# A two-helix minibinder against a peptidase C39-like domain

A tyrosine on one of the target's helices marked this site, with a leucine beside it and a loop bearing a methionine and a glutamate nearby. The target was a peptidase C39-like domain-containing protein from Candidatus Kaiserbacteria, possibly just one domain of it. Nothing was tested at the bench, so all structures and binding effects here are computed predictions.

Target sequence: MIRAVLKSGNMQLSVPFYSQYRDVTDPAWQPRACGGVCLKMALDFLAPSFNTTIPTILELIEEATTHKAYSTGSGWVHRGMVFLAHNHGIPAYPEEFRSMEGSHARTLVHYGYQKIVETVRSGKPVIVSIEKGFVDGGSFHQVLIVGEKDNGETLIYHDPEAKDNSGAFREIEREKFCSHWRHFAIFVG

Starting binder: MTKEERIKELKKQIKEAKKDFREASRKFAEAYEGGDKAVIFAAYYNFKQADARYRELFYKLKVAKQ

Modelled complex:
Amino acid sequence: MIRAVLKSGNMQLSVPFYSQYRDVTDPAWQPRACGGVCLKMALDFLAPSFNTTIPTILELIEEATTHKAYSTGSGWVHRGMVFLAHNHGIPAYPEEFRSMEGSHARTLVHYGYQKIVETVRSGKPVIVSIEKGFVDGGSFHQVLIVGEKDNGETLIYHDPEAKDNSGAFREIEREKFCSHWRHFAIFVG
Amino acid sequence: MTKEERIKELKKQIKEAKKDFREASRKFAEAYEGGDKAVIFAAYYNFKQADARYRELFYKLKVAKQ
């Protein structure tokens, strides 16, 4: 059974929301934890389907450091995050929607966006890397896509950097998302 | 093989990989406009393979020049 709310042909997955600042109790990690928190939210949502339980946010972050899914120099490393999902029995893979030259780059981004929409419609969240705040020059940040509406013209996401539930189920229009999406995704589940 | 010979061979391979990449990219864009999901995925896969080969050779050339 898909744990989701179906409204007017839209898909919104009932993914728990966690905040870097509310739910990460180690202050040194709070500003750096976006990838770990996104992964924790996705894995907790998927865990019942894979007959597993996921450690606490801090335990998962410590695991990430041990296995170099996070390092001070690199931040959150996509392949390392995938390894962590596999360690907990949940399938995942990273995908980049970029290429060596800019020829047809726009087509590749549209293909990736549609894959995100179809993935959430199938009941699976997607971790994406963005320019923070969806503004030009925003620093590296990760958010969790948990739904779509308006026939895929709007994505619904959890932003773990919000200090409270105001980060849950935020909306971003396709064009603004694509303009500030770093074209990397982790597909979990 | 000498360093000069290695560089010359890599440059030749890069020319071919660039041509293959550009054709695969164009075919992917054409397939995408066609709308058939299976055709699009096959073209996407071929494009990603061509891209990976092109990236690999470019990296090898940078290393060979050091």

In the starting model, the binder's F28 and Y32 (first helix) and I40 and Y44 (second helix) gathered around that tyrosine, the target's Y111. The binder's F21, D51, Y54, R55 and F58 lined the target's loop around M100. All substitutions were in the 66-residue binder, and every residue numbered 95 or higher belongs to the target. Each round was compared with the current lead, initially the starting design.

## Near the target's E101 and Y111

The first round, K18R, was predicted to be harmless but no help. K18, on the first helix, only grazed E101, whereas arginine formed a salt bridge with it. The binder's R22 already paired with that glutamate, so a second partner may have added little. The lead stayed unchanged.

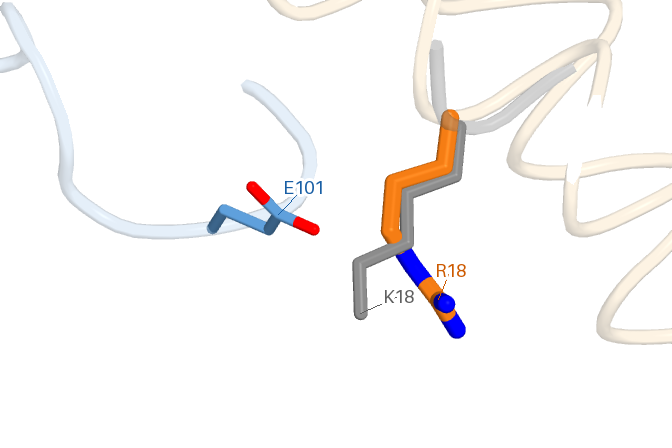
K18R near the target's E101, with the old side chain gray, the new one orange and target residues blue. Only one of the repeated predictions is pictured each time, with dashes for its possible hydrogen bonds; the text goes by what most predictions agree on, which may be fewer bonds.

I40N ranked worse and was dropped. Isoleucine had rested against the Y111 ring, which the polar asparagine hardly reached. The binder's F21 picked up a contact with S103, but the lost hydrophobic cover on Y111 probably mattered more.

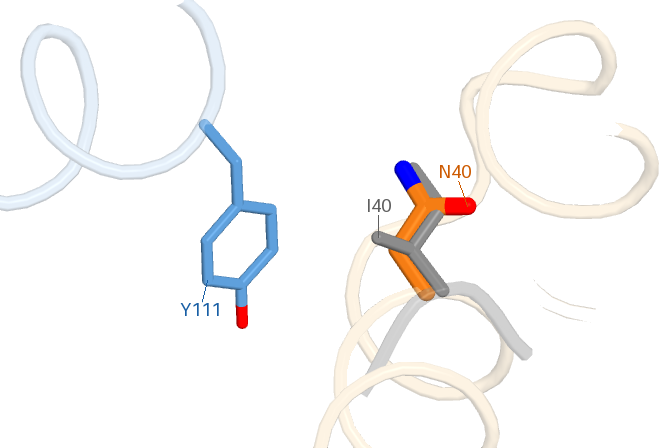
I40N beside the target's Y111.

Y44E was predicted to be severely damaging. The tyrosine had hydrogen-bonded to E95 and nestled against E95, F97, L108 and Y111. With glutamate, the model could not place the binder reliably. Removing a large ring and putting a negative charge beside E95 were both plausible causes.

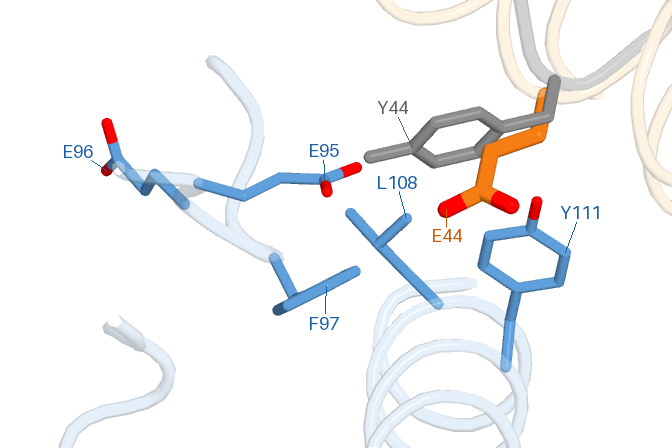
Y44E laid onto the earlier pose, with the target's E95, E96, F97, L108 and Y111.

## The target's E96 to E101 stretch

R55K was computed to be neutral and was not adopted. On the second helix, arginine had made a salt bridge with E96, a hydrogen bond to the R98 backbone and a contact with M100. Lysine kept only the last, suggesting that the two polar links were dispensable.

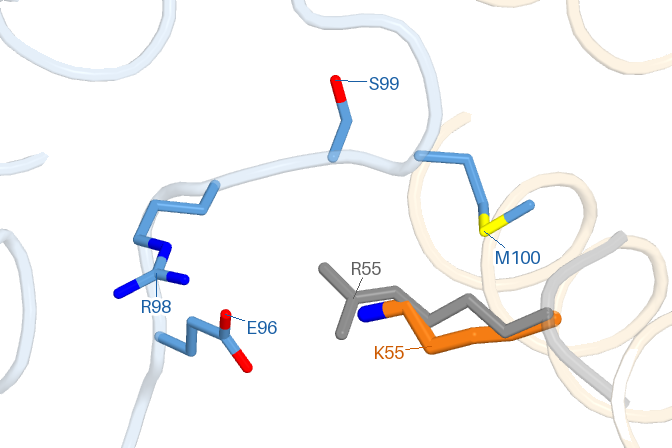
R55K with the target's E96, R98, S99 and M100.

K48D ranked far worse. The lysine, also on the second helix, had donated a hydrogen bond to the E96 backbone, and the aspartate variant had no dependable binding arrangement. Aspartate could not supply that bond and may have been repelled by E95 and E96.

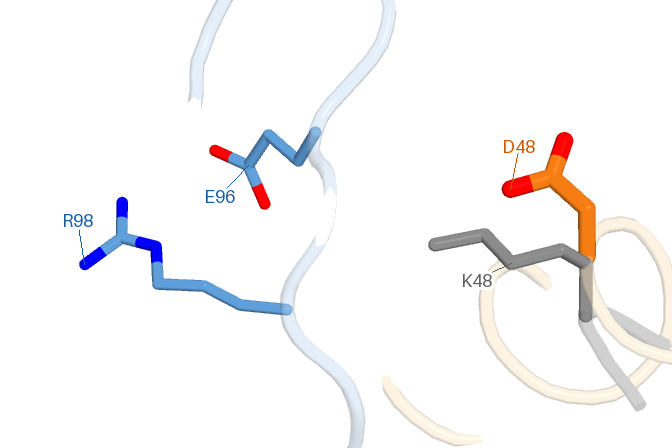
K48D near the target's E96 and R98.

With K18L, the binder was predicted to bind much more weakly. Leucine, like lysine, only brushed E101. Elsewhere, the binder's S25 gained a hydrogen bond to H104 and F21 lost touch with M100. These small shifts did not explain so large a drop, though both lysine and arginine had offered a positive charge near E101.

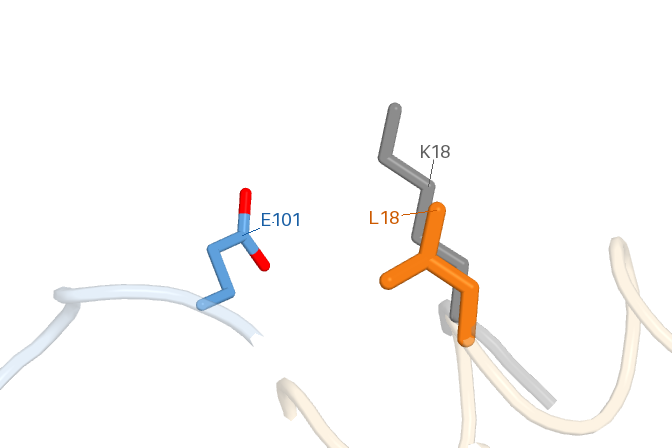
K18L near the target's E101.

## The target's helix face and neighboring loop

F28V was computed to be highly unfavorable. The phenylalanine had spanned T107, L108 and Y111, and with valine no trustworthy complex emerged. Valine is hydrophobic too, but was probably too short to cover that surface.

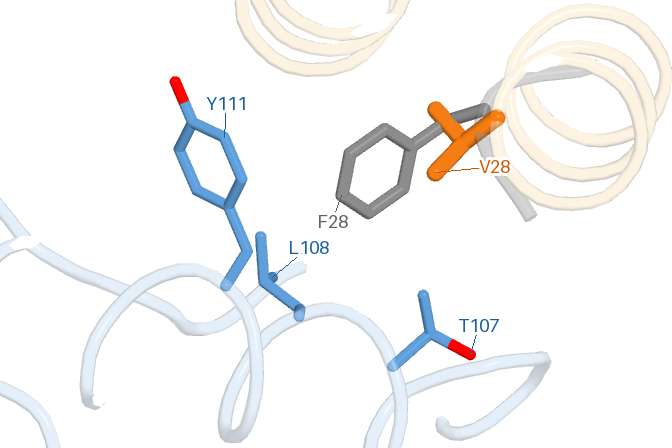
F28V laid onto the earlier pose, with the target's T107, L108 and Y111.

D51W was predicted to be very harmful. From the second helix, the small aspartate had sat against S99 and accepted a hydrogen bond from the M100 backbone. Tryptophan left the binder's placement uncertain, likely because it could not accept that bond and crowded the loop.

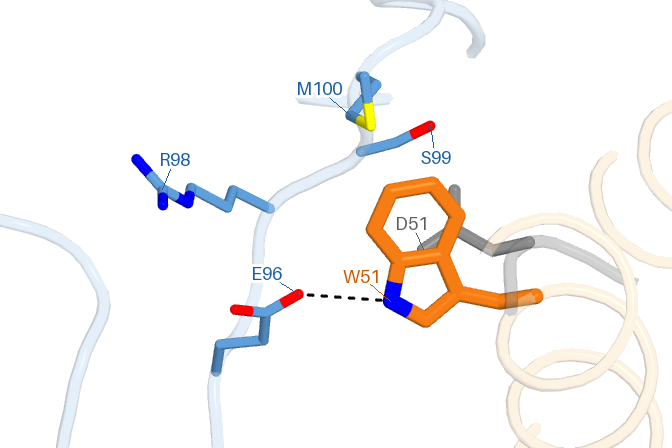
D51W with the target's E96, R98, S99 and M100.

K48L was predicted to be tolerated, without displacing the current lead. The bond to the E96 backbone disappeared, and leucine found no lasting partner. The binder's F21, R22 and S25 gained contacts with H104, while the F21–M100, A29–H104 and Y44–E95 packing contacts were lost. Since the lysine's bond could be spared, aspartate's earlier penalty more likely came from its negative charge.

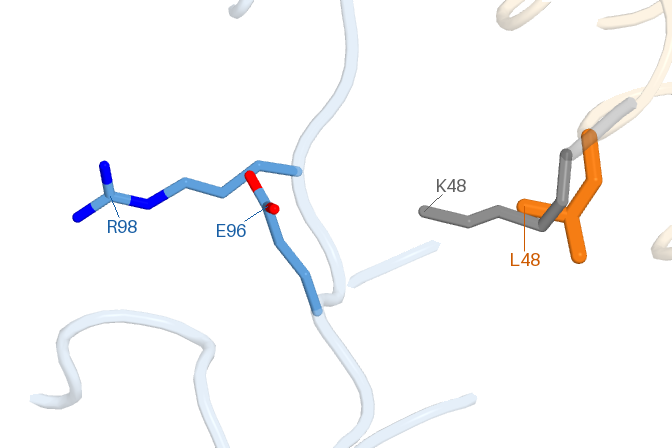
K48L near the target's E96 and R98.

D51F ranked far below the current lead. As with tryptophan, the model found no convincing placement to replace the one in which aspartate met S99 and the M100 backbone. Both rings added bulk and removed a hydrogen-bond acceptor, so the two effects could not be separated.

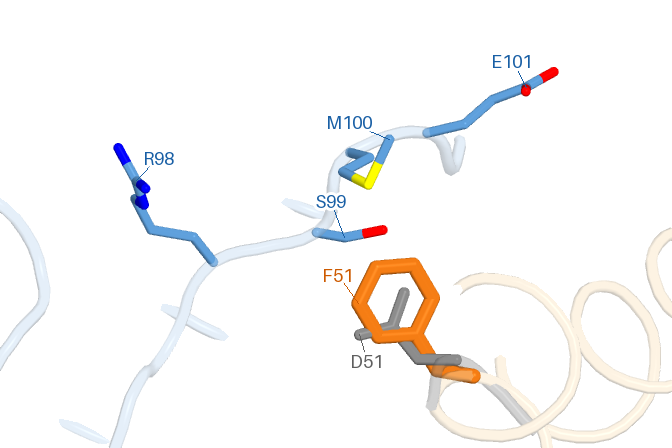
D51F with the target's R98, S99, M100 and E101.

Y44H was predicted to weaken binding sharply. Histidine touched and hydrogen-bonded to Y111 but gave up the tyrosine's contacts with E95, F97 and L108. The binder's K48 gained a salt bridge with E95, and F21 traded E101 for S103. Taken with Y44E, this suggested that the position needed a large ring reaching across both strand and helix.

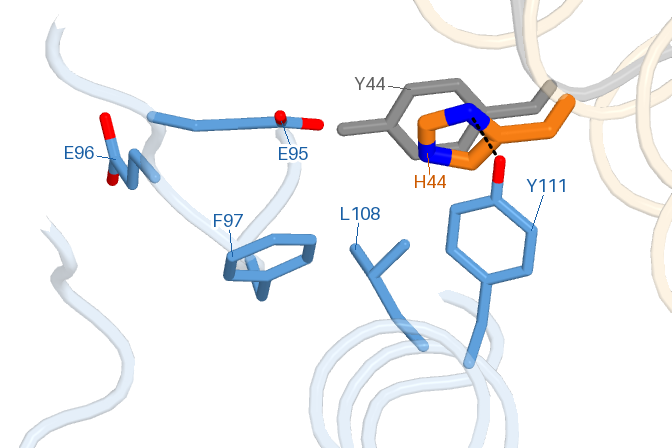
Y44H with the target's E95, E96, F97, L108 and Y111.

I40L ranked level with the current lead and was not kept. Leucine leaned on Y111 just as isoleucine had. Given the asparagine result, hydrophobic character seemed more important here than exact branching.

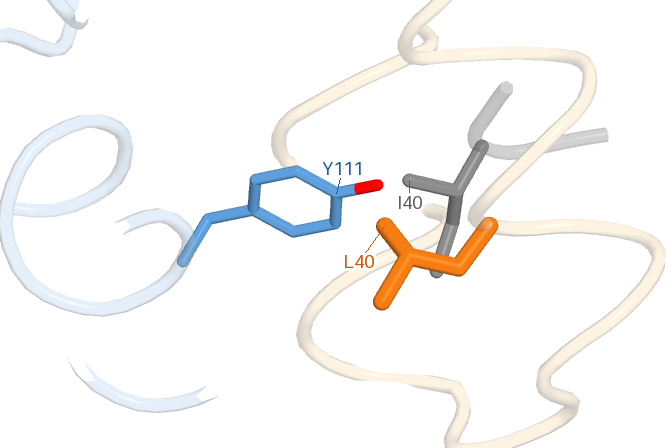
I40L beside the target's Y111.

F28R was predicted to be strongly damaging. Without the ring across T107, L108 and Y111, the binder could not be docked with any certainty. Arginine had the length that valine lacked, but its charged tip was presumably a poor match for this largely nonpolar patch.

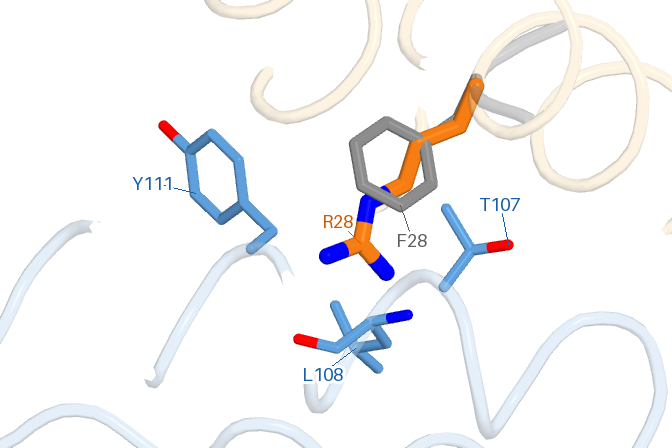
F28R laid onto the earlier pose, with the target's T107, L108 and Y111.

F28N also ranked much worse. The binder moved to a different position, where asparagine made no consistent contact with the target. Small hydrophobic, long charged and small polar replacements had all fared badly, which pointed to a need for a broad hydrophobic face.

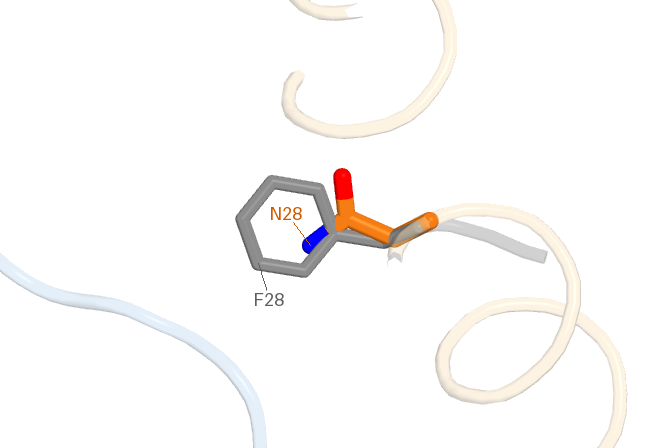
F28N with the old binder laid onto the new pose and no target residue close enough to be drawn.

## Around the target's H104, S99 and M100

R26D was predicted to be advantageous and became the current lead. Arginine, on the first helix, had made only glancing contact with H104, whereas aspartate hydrogen-bonded to it. The binder's F21 also gained a contact with S103. A carboxylate can readily accept a bond from a histidine ring, which may explain the gain.

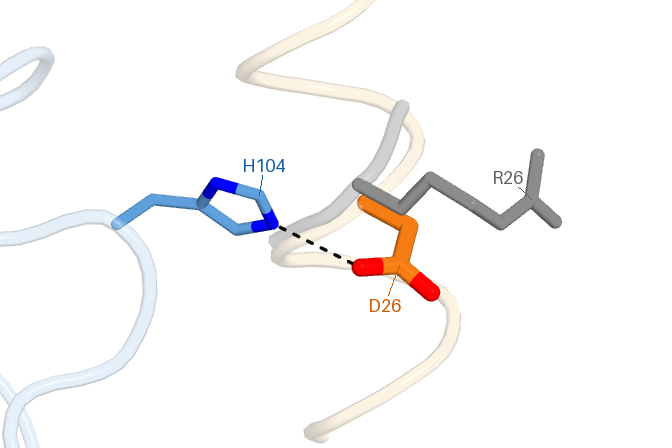
R26D beside the target's H104.

F21L, made on the R26D design, ranked better and was carried forward too. Phenylalanine had lain against S99, M100 and S103, while leucine rested on E101. The binder's S25 gained a hydrogen bond to E101, and D51 gained one to S99. Meanwhile, R22 lost its salt bridge with E101, and Y54 lost both its bond and its packing there. The smaller side chain perhaps let the loop settle more comfortably, but no single contact accounted for the result.

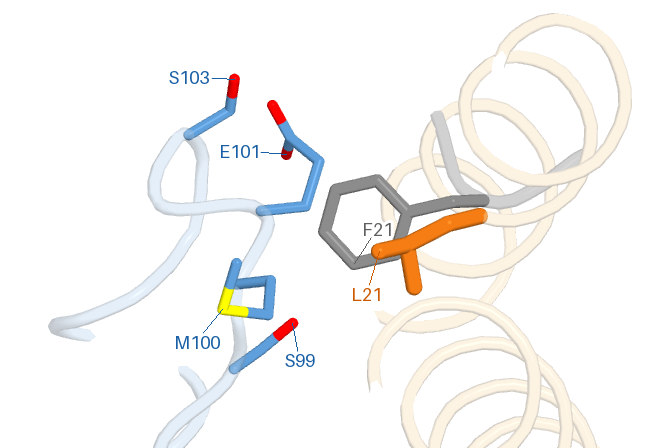
F21L with the target's S99, M100, E101 and S103.

F47H was computed to make little difference, so phenylalanine stayed. It had reached from the second helix to S99 and L108. Histidine kept the L108 contact and hydrogen-bonded to S99, while the binder's S25 lost its bond to E101. The gain and loss may have roughly canceled.

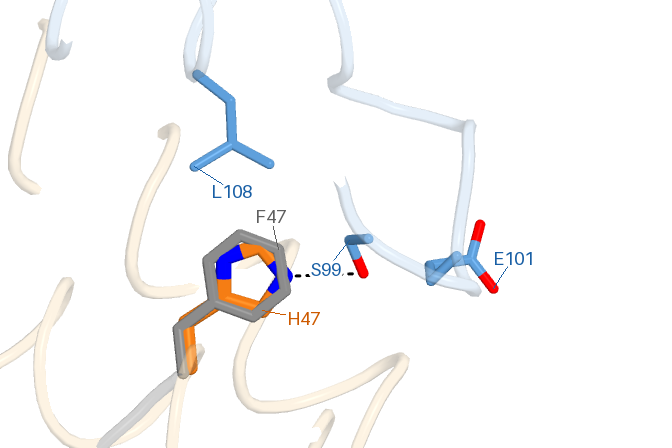
F47H with the target's S99, E101 and L108.

Y54F was predicted to be harmless and was likewise left out. Either ring lay against M100, although the binder's F58 lost its own contact with that methionine. The hydroxyl's bond to E101 had already vanished with F21L, which probably explained why removing it cost so little.

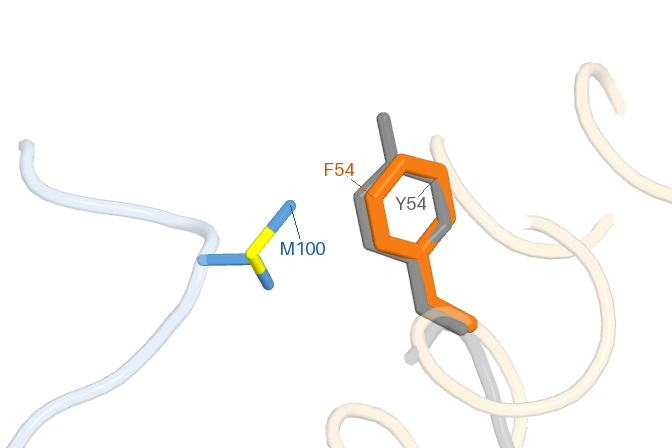
Y54F beside the target's M100.

## The whole interface

The best design overall was R26D+F21L, which ranked better than the start and had a confidently predicted interface.

Its sequence: MTKEERIKELKKQIKEAKKDLREASDKFAEAYEGGDKAVIFAAYYNFKQADARYRELFYKLKVAKQ

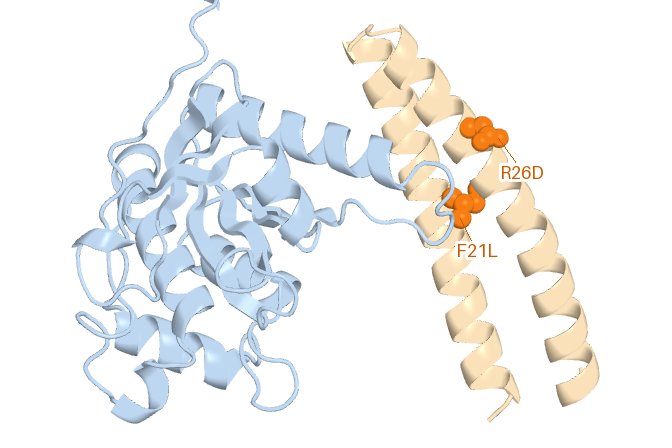
The final complex, with the target pale blue, the binder pale orange and the substituted side chains F21L and R26D as orange spheres.

The predictions favored an interface carried by binder positions 28, 44 and 51: phenylalanine across the target's T107, L108 and Y111, tyrosine reaching from E95 to Y111, and a small hydrogen-bond acceptor, aspartate, against S99 and M100. They also favored isoleucine or leucine at 40 to cover Y111, aspartate at 26 facing H104, leucine over phenylalanine at 21, and lysine or arginine at 18. There was latitude for histidine at 47, leucine at 48, phenylalanine at 54 and lysine at 55.

The changes to avoid, by these predictions, were smaller or charged side chains at 28 and 44, bulky rings at 51, asparagine at 40, leucine at 18 and negative charge near the target's E95 and E96.